The target is a bacterial protein of the glyoxalase/bleomycin resistance protein/dioxygenase family.

Target sequence: MLSYLFIGANDVERSAAFYKAILTPLGYRHDREEHYCFYLPDCADKSNGPGSVHISQPFNGEPATPGNGMMPAFRADSRHKVDQVHKAGLDSGGSDEGPPGTREAYTPDFYVAYLRDPEGNKLAVFFSG

The binder is an 87-residue minibinder with this starting sequence: GNLEILEYITDEEDPDYFEIVLKLKDYTFYADNELGKADFYDLSSPPLTEKDYKELLREIREMAKEYGDEHLKNAAEALERWWKRNN

The two are predicted to dock like this:
């Protein structure tokens, strides 16, 4: 199981607003004691999840950059939720990297949308029924 | 009514802050005020129909009036903005 992700940002408030918009409909909550931490309420530990997402400036003080080929994927529980989250991402400072739908390279049960966050990090939201 | 409050969190040091989880039928919703603006989120899988939106809005407003609750009033306003933006 993946414990947490750390997603660096140069503009933390803008990045956190995007992740709040896309993760809250998926059942995430957040706090910001040390920095923004998005967590599932049933997790064993907010900071360690499993499945938590941390948003902060890079610890080494250098600018955040998107990692080419990195793509965390967030599971939704319906095709409608994938559509809803994709739209929320576009409305909250993200950009489109692939509209919701099936792909010929995947099974017909796999319904996926792709976004970039405001810092340019790619992510997916999907439903597999 | 049919509206239930599942969570209601406030902050004594910030009178505008709230986190509210609402349930109506099989729908679950989250509303909060963070950074001075109330927002509304649909946590449910089935799409919210216009009929159920109107019922939800009415029920929140009635509960806000019954309890004199400014946070529920602000959540209702956030719901209206959310509906317009998504419909």
């Amino acid at each position: 199981m993946l414990s947490y992700l750390f997603i660096g940002a140069n503009d933390v408030e803008r990045s956190a607003a995007f992740y709040k918009a896309i993760l809250t409909p998926l059942g995430y909550r957040h706090d910001r004691e040390e920095h923004y931490c998005f967590y599932l309420p049933d997790c064993a530990d907010k900071s360690n999840g499993p499945g938590s997402v941390h948003i902060s400036q890079p610890f080494n003080g250098e600018p955040a950059t998107p990692g080419n080929g990195m793509m965390p994927a967030f599971r939704a529980d319906s095709r409608h939720k994938v559509d809803q989250v994709h739209k929320a991402g576009l409305d909250s400072g993200g950009s489109d990297e692939g509209p919701p739908g099936t792909r010929e390279a995947y099974t017909p049960d796999f319904y996926v949308a792709y976004l970039r966050d405001p810092e340019g990090n790619k992510l997916a939201v999907f439903f597999s029924g | 009514g049919n509206l239930e409050i599942l969570e209601y969190i406030t902050d004594e040091e910030d009178p505008d802050y709230f986190e509210i989880v609402l349930k109506l039928k099989d729908y679950t919703f989250y509303a909060d005020n963070e950074l001075g603006k109330a927002d509304f989120y649909d946590l449910s899988s089935p799409p919210l129909t216009e009929k159920d939106y109107k019922e939800l809005l009415r029920e929140i407003r009635e509960m806000a009036k019954e309890y004199g609750d400014e946070h529920l009033k602000n959540a209702a306003e956030a719901l209206e903005r959310w509906w317009k933006r998504n419909n």

The site on the target includes the helical residues K20, T24 and P25, the strand residues R29 and H30, and a stretch that runs from loop residues D77 and S78 to helical H80, K81, Q84, K87 and D91. All structures and outcomes here are computed predictions, not laboratory measurements. Each mutant is compared with its parent sequence, the best design so far, and all substitutions are in the binder.

## Mutant 1: D32E and S45Q

Binder D32, on strand 3, forms a salt bridge with target K20, and loop residue S45 hydrogen bonds to target D77. In what direction, if any, would D32E with S45Q move binding?

Result: Sharply downward, in the prediction. No reliable bound arrangement emerges. Both side chains grow longer and may overshoot their partners, though their effects cannot be separated.

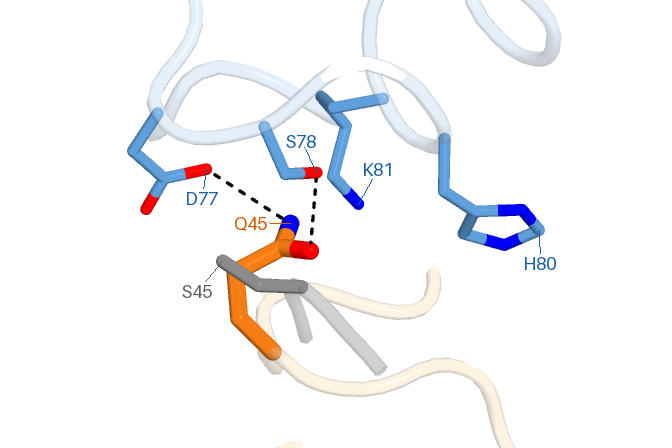
S45Q, with the old side chain in gray, the new one in orange, and target D77, S78, H80 and K81 in blue. These views use one predicted model apiece and draw its polar contacts as dashes; a bond that most other predictions lack is treated as absent in the text.

## Mutant 2: D32V and D42E

D32V removes the charge that pairs with target K20. D42E lengthens a strand 4 residue that has a backbone hydrogen bond to target K81. Is this a worse binder than the parent sequence?

Result: Yes, it is predicted to bind worse. V32 has no stable partner, while E42 keeps the backbone bond and adds a hydrogen bond to target H80. Binder Y41 loses its packing against target K20, and binder S44 its bond to target K81. These losses probably outweigh the gain.

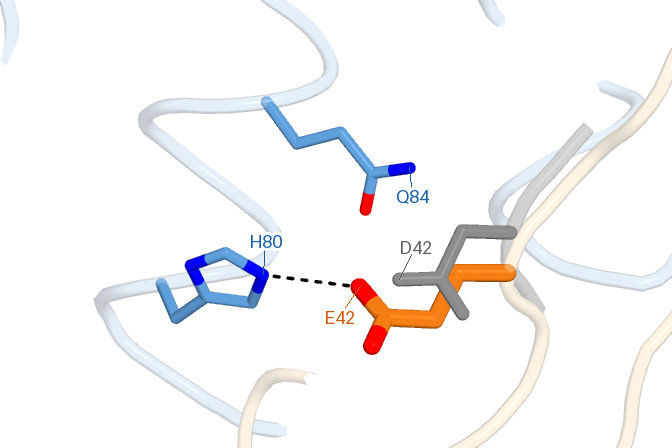
D42E beside target H80 and Q84.

## Mutant 3: D39Y and Y41A

On binder strand 4, D39 only grazes target K20, while Y41 rests against target K20, T24 and P25. Does the mutant with D39Y and Y41A outperform the parent sequence at binding?

Result: No, it is predicted to underperform badly. The binder cannot be placed with confidence. Alanine's methyl group probably leaves the ring's space unfilled, though the bulky Y39 may contribute.

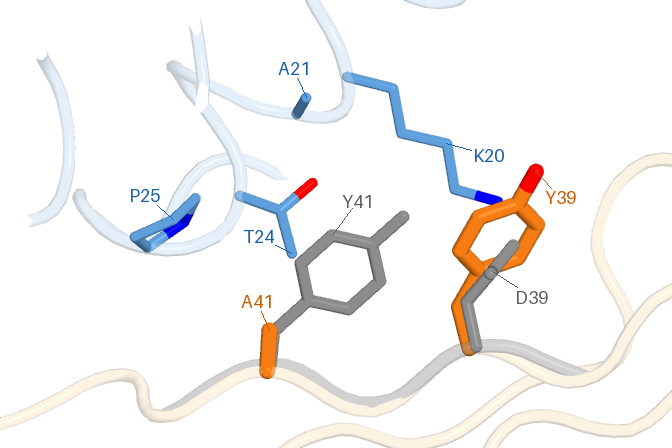
Y41A and D39Y laid onto the parent's pose, with target K20, A21, T24 and P25.

## Mutant 4: E19D and D32A

Binder E19, on strand 2, pairs with target R29, as binder D32 does with target K20. Which way, if at all, would E19D with D32A shift binding?

Result: Predicted binding falls steeply. The complex becomes uncertain. Shortening one acid and removing the other plausibly loosens the hold on these positive target residues.

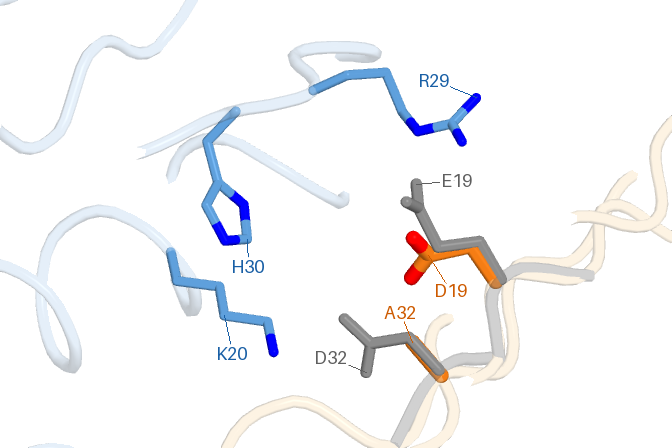
E19D and D32A superimposed on the parent's pose, with target K20, R29 and H30.

## Mutant 5: I9V and Y41S

I9V trims a strand 1 residue that brushes target R29. Y41S puts a small polar group in place of the ring lying against target K20, T24 and P25. Does this mutant bind worse than the parent sequence?

Result: Yes, far worse by prediction. No dependable complex appears. Since I9 makes so little contact, the missing ring is the likelier cause.

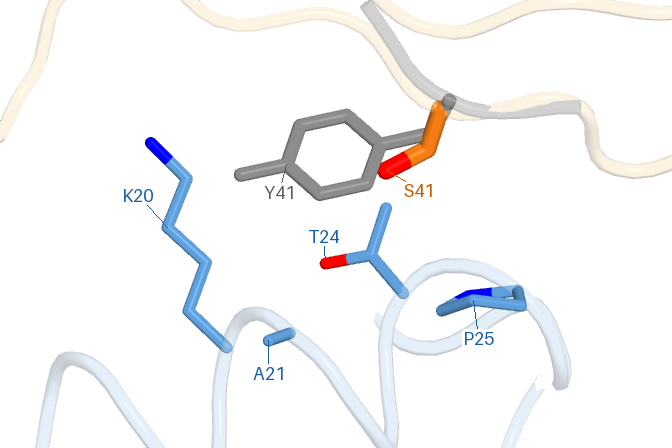
Y41S near target K20, A21, T24 and P25.

## Mutant 6: L35F and Y41F

L35F enlarges a loop residue in slight contact with target R32. Y41F removes only the hydroxyl from the ring on target K20, T24 and P25. Does this pair outperform the parent sequence?

Result: Yes, it is predicted to bind better, and both substitutions carry forward. F41 keeps the same packing, so the hydroxyl appears dispensable. F35 lies against target R32, whose flat guanidinium group can suit an aromatic ring, and binder D39 gains a salt bridge with target K20. Either substitution could account for the improvement.

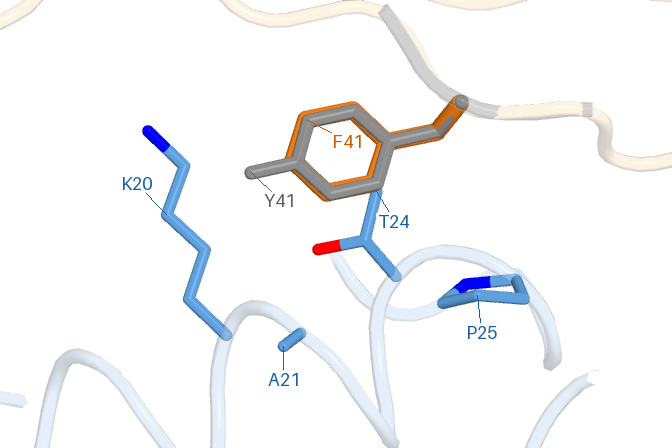
Y41F near target K20, A21, T24 and P25.

## Mutant 7: E7Q and R85V

Binder E7, on strand 1, forms a salt bridge with target R29. Binder R85, on helix 2, has a backbone hydrogen bond to target K87. In what direction, if any, would E7Q with R85V move binding?

Result: Far downward, as modelled. The binder's position is unresolved. Neutral glutamine cannot keep the salt bridge, and valine tends to suit helices poorly, so either change could be responsible.

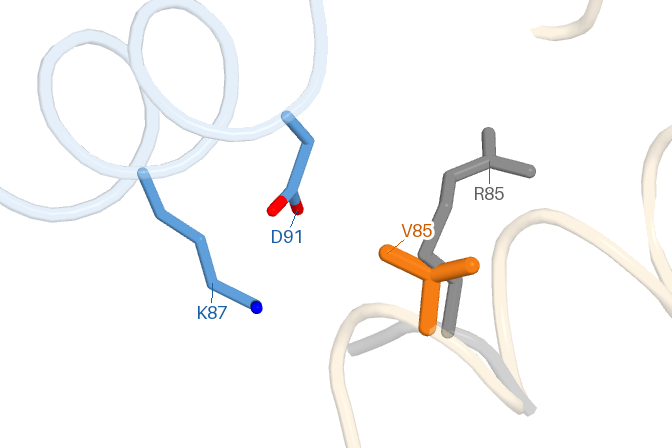
R85V with target K87 and D91.

## Mutant 8: E7Y and E34Q

E7Y replaces an acid paired with target R29. E34Q neutralizes a loop residue that forms salt bridges with target K20 and R32 and a hydrogen bond with target H30. Is the binder worse for these substitutions?

Result: Yes, it is expected to bind much worse. No convincing complex forms in the prediction. The loss of negative charge opposite a positive patch is a likely reason.

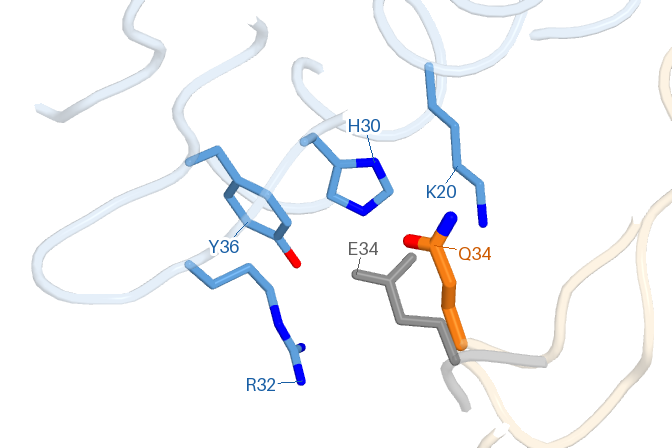
E34Q laid onto the parent's pose, with target K20, H30, R32 and Y36.

## Mutant 9: S44T and R85K

Binder S44, in a loop, has a backbone hydrogen bond to target K81, as binder R85 does to target K87. Does S44T with R85K outperform the parent sequence?

Result: No, its predicted binding is weaker. Both backbone bonds survive, and K85 adds packing against target D91. The contacts do not explain the decline.

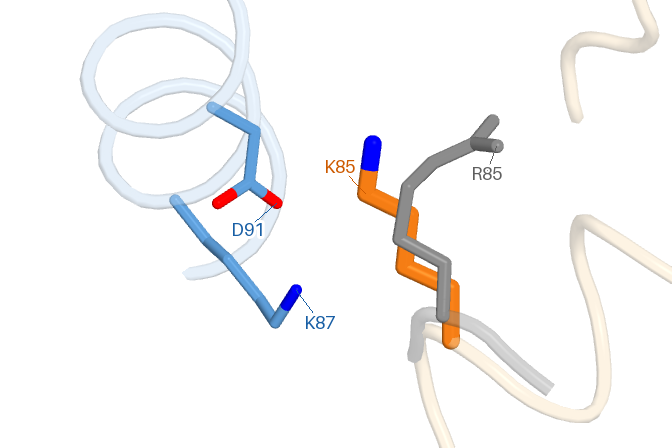
R85K with target K87 and D91.

## Mutant 10: D39T and P46E

Binder D39 now forms a salt bridge with target K20, while binder P46, in a loop, just reaches target H80. Which way, if at all, would D39T with P46E move binding?

Result: Upward, in the prediction, and both substitutions join the parent sequence. T39 has no lasting target contact, and E46 still only skims target H80. The gain comes despite a lost salt bridge, and the contacts leave it unexplained.

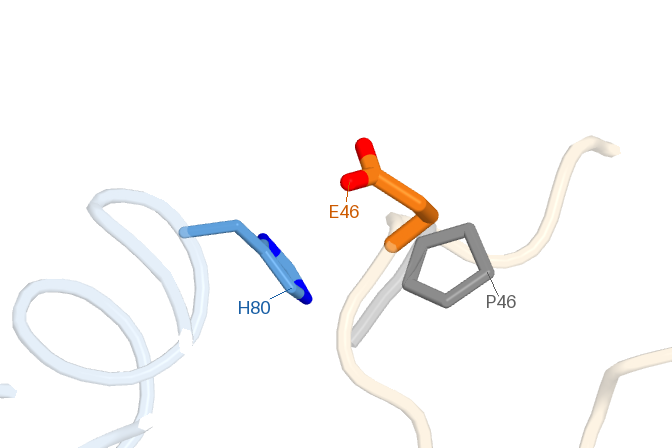
P46E beside target H80.

## Mutant 11: F41L and R85E

Binder F41 covers target K20, T24 and P25. Binder R85 keeps its backbone bond to target K87, close to that residue's like charge, and now engages target D91 through packing, a hydrogen bond and a salt bridge. Do F41L and R85E make a worse binder?

Result: Yes, predicted binding is far worse. There is no trustworthy structure of the complex. Leucine lacks the flat ring, and glutamate may repel target D91, so both could contribute.

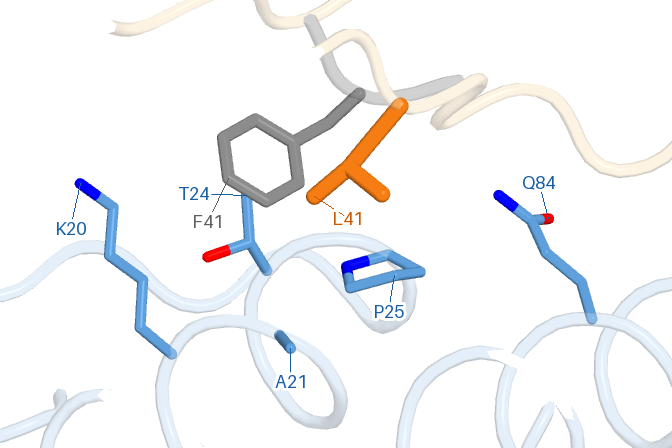
F41L among target K20, A21, T24, P25 and Q84.

## Mutant 12: D11E and S45N

In the binder's loops, D11 pairs with target R32, while S45 hydrogen bonds to target D77 and has a backbone bond to target S78. Does D11E with S45N outperform the parent sequence?

Result: No, it is predicted to underperform. E11 loses the salt bridge. N45 keeps the backbone bond but rests against target D77 without hydrogen bonding to it. The larger side chains probably fit the local geometry less well.

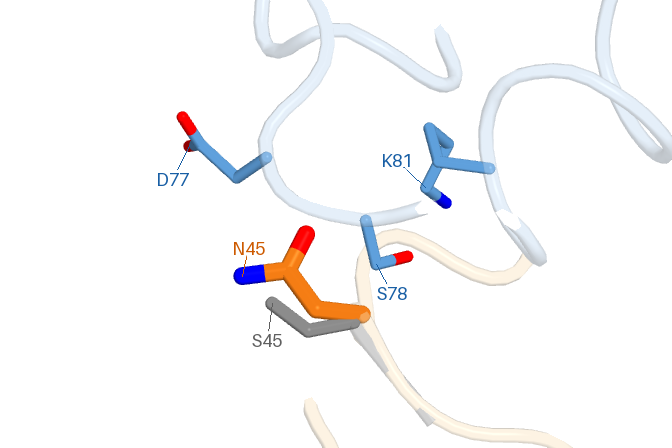
S45N with target D77, S78 and K81.

## Mutant 13: Y17R and D42L

Binder Y17, in a loop, leans on target R32, and binder D42 has its backbone bond to target K81. In what direction, if any, would Y17R with D42L move binding?

Result: Computed binding drops a long way. The binder finds no well-defined position. R17 may repel target R32, and leucine brings a nonpolar group into polar surroundings.

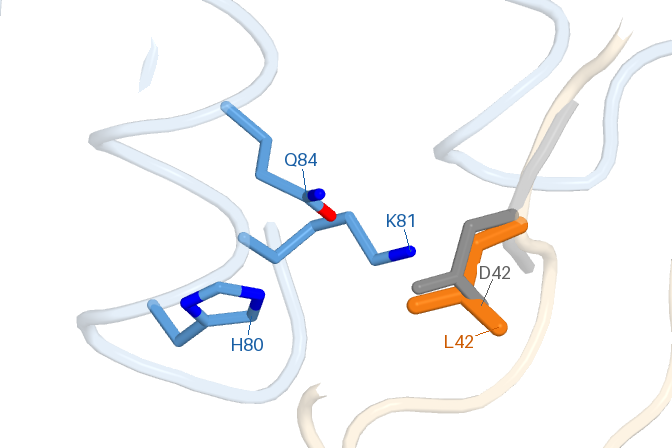
D42L near target H80, K81 and Q84.

## Mutant 14: L43F and E46D

L43F enlarges a loop residue that sits against target T24 and P25. E46D shortens a side chain in marginal contact with target H80. Is this a worse binder than the parent sequence?

Result: Yes, it is predicted to be much worse. The bound arrangement is uncertain. A rigid ring may crowd this spot, although an effect of E46D cannot be excluded.

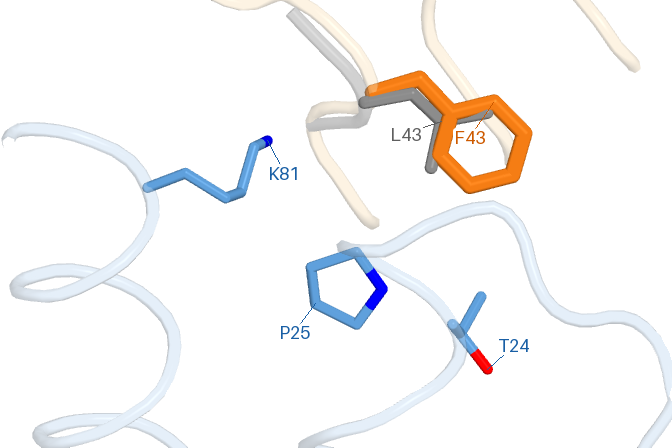
L43F with target T24, P25 and K81.

## Mutant 15: L43F and R85K

L43F again alters the contact with target T24 and P25, while R85K replaces the arginine that engages target K87 and D91. Does this combination outperform the parent sequence?

Result: No, it falls far short in predicted binding. The binder again has no reliable placement. The repeat casts suspicion on L43F, but R85K also appears in the weaker mutant 9, and neither is tested alone.

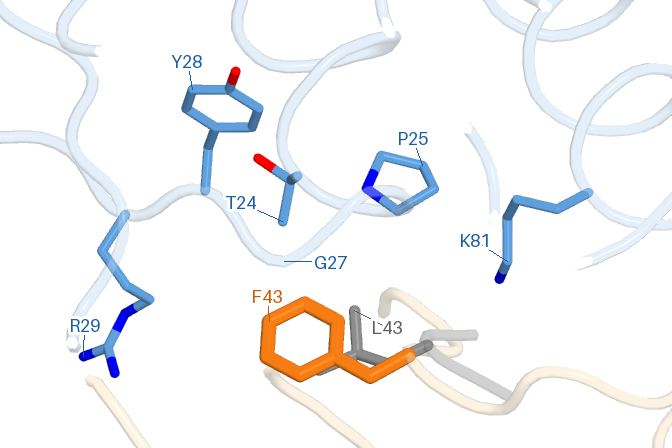
L43F with target T24, P25, G27, Y28, R29 and K81.

## Mutant 16: L43Q and R85H

L43Q puts an amide where leucine meets target T24 and P25. R85H puts a shorter, mostly neutral side chain where arginine meets target K87 and D91. Which way, if at all, would binding move?

Result: Upward, as predicted by the computation, and both substitutions are kept. Q43 hydrogen bonds to the backbone of target T24. H85 hydrogen bonds to target K87 and D91 and packs against the latter. Binder D42 and N86 gain hydrogen bonds to target Q84 and K87, respectively. This polar network may explain the gain, along with reduced repulsion near target K87, but neither substitution can be credited alone.

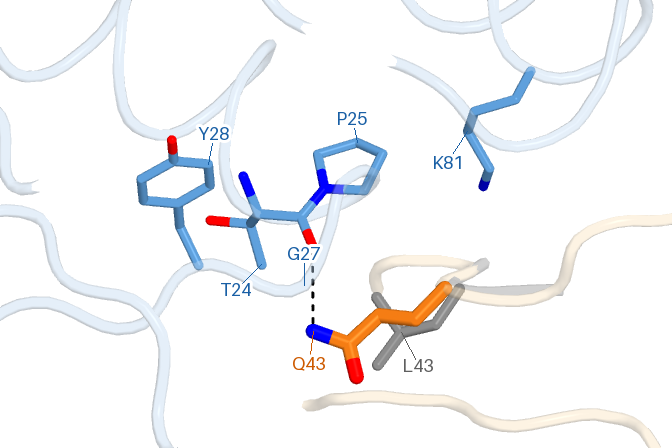
L43Q with target T24, P25, G27, Y28 and K81.

## Mutant 17: E19D and E34K

Binder E19 pairs with target R29. Binder E34 pairs with target K20 and meets target H30 through packing and a hydrogen bond. Is the binder worse after E19D and E34K?

Result: Yes, modelled binding is far worse. D19 keeps its salt bridge. K34 lies against target H30 and bonds to its backbone, but the bridge to target K20 is gone. New contacts from binder D11, D14 and Y17 to target R32 do not compensate. The charge reversal is the likelier cause.

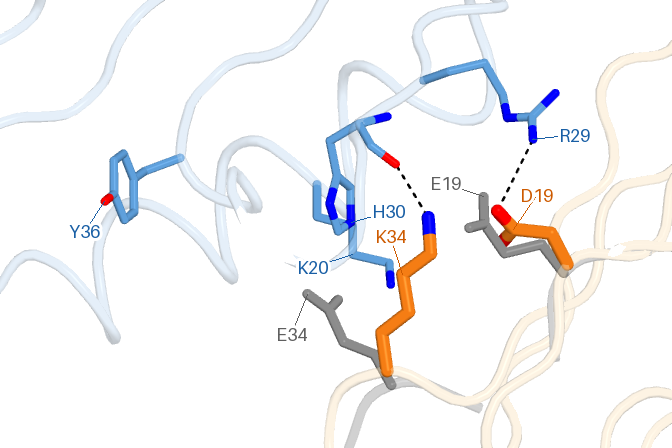
E34K and E19D with target K20, R29, H30 and Y36.

## Mutant 18: E34Q and F41M

E34Q neutralizes the acid facing target K20 and H30. F41M exchanges the ring on target K20, T24 and P25 for a flexible chain. Does this mutant outperform the parent sequence?

Result: No, it is predicted to underperform by a wide margin. No credible complex emerges. Losing the salt bridge, the ring or both could explain this.

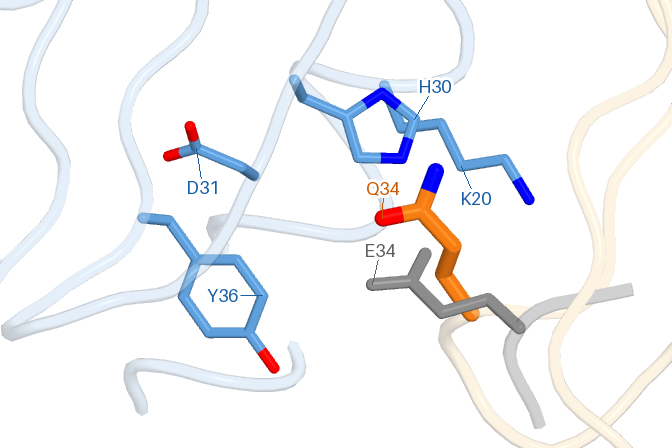
E34Q with target K20, H30, D31 and Y36.

## The final design

The best design is mutant 16, which carries L35F, D39T, Y41F, L43Q, P46E and R85H. Its predicted binding is far better than that of the starting design, and its interface is modelled with confidence.

Final sequence: GNLEILEYITDEEDPDYFEIVLKLKDYTFYADNEFGKATFFDQSSEPLTEKDYKELLREIREMAKEYGDEHLKNAAEALERWWKHNN

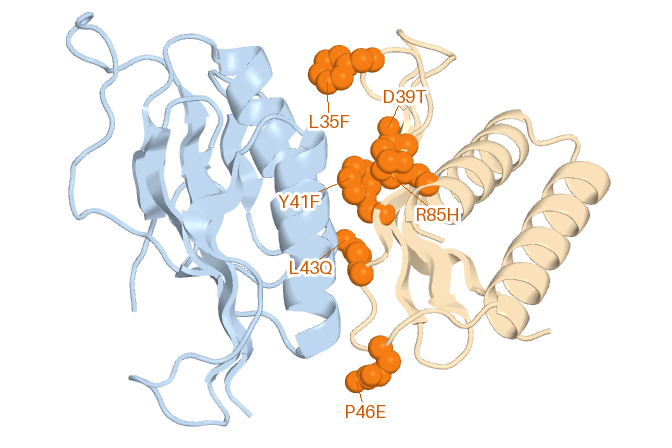
The whole final complex, with the target in pale blue, the binder in pale orange, and the side chains that differ from the start as orange spheres.

## What this target wants from a binder

Every mutant carries two substitutions, so preferences at single positions are inferences. The predictions favor acids opposite the target's positive patch: binder E7 and E19 at target R29, and binder D32 and E34 at target K20. They also favor an aromatic ring at binder position 41, over target K20, T24 and P25. Phenylalanine at binder position 35 accompanies a gain, although its packing against target R32 is absent from the final interface.

Elsewhere they favor polar groups of suitable length: binder Q43 at the backbone of target T24, binder D42 at target Q84, binder S45 at target D77, and binder H85 at target K87 and D91. Backbone bonds from binder D42 and S44 to target K81, and the packing of binder P47 against target H80, are present in both the starting and final designs.

The predictions disfavor removing or reversing the charge at binder positions 7, 32 and 34, replacing the ring at 41 with a nonaromatic side chain, placing phenylalanine at 43, and enlarging S45. Even substitutions that preserve charge appear in mutants with weaker predicted binding, which suggests that reach matters alongside chemistry.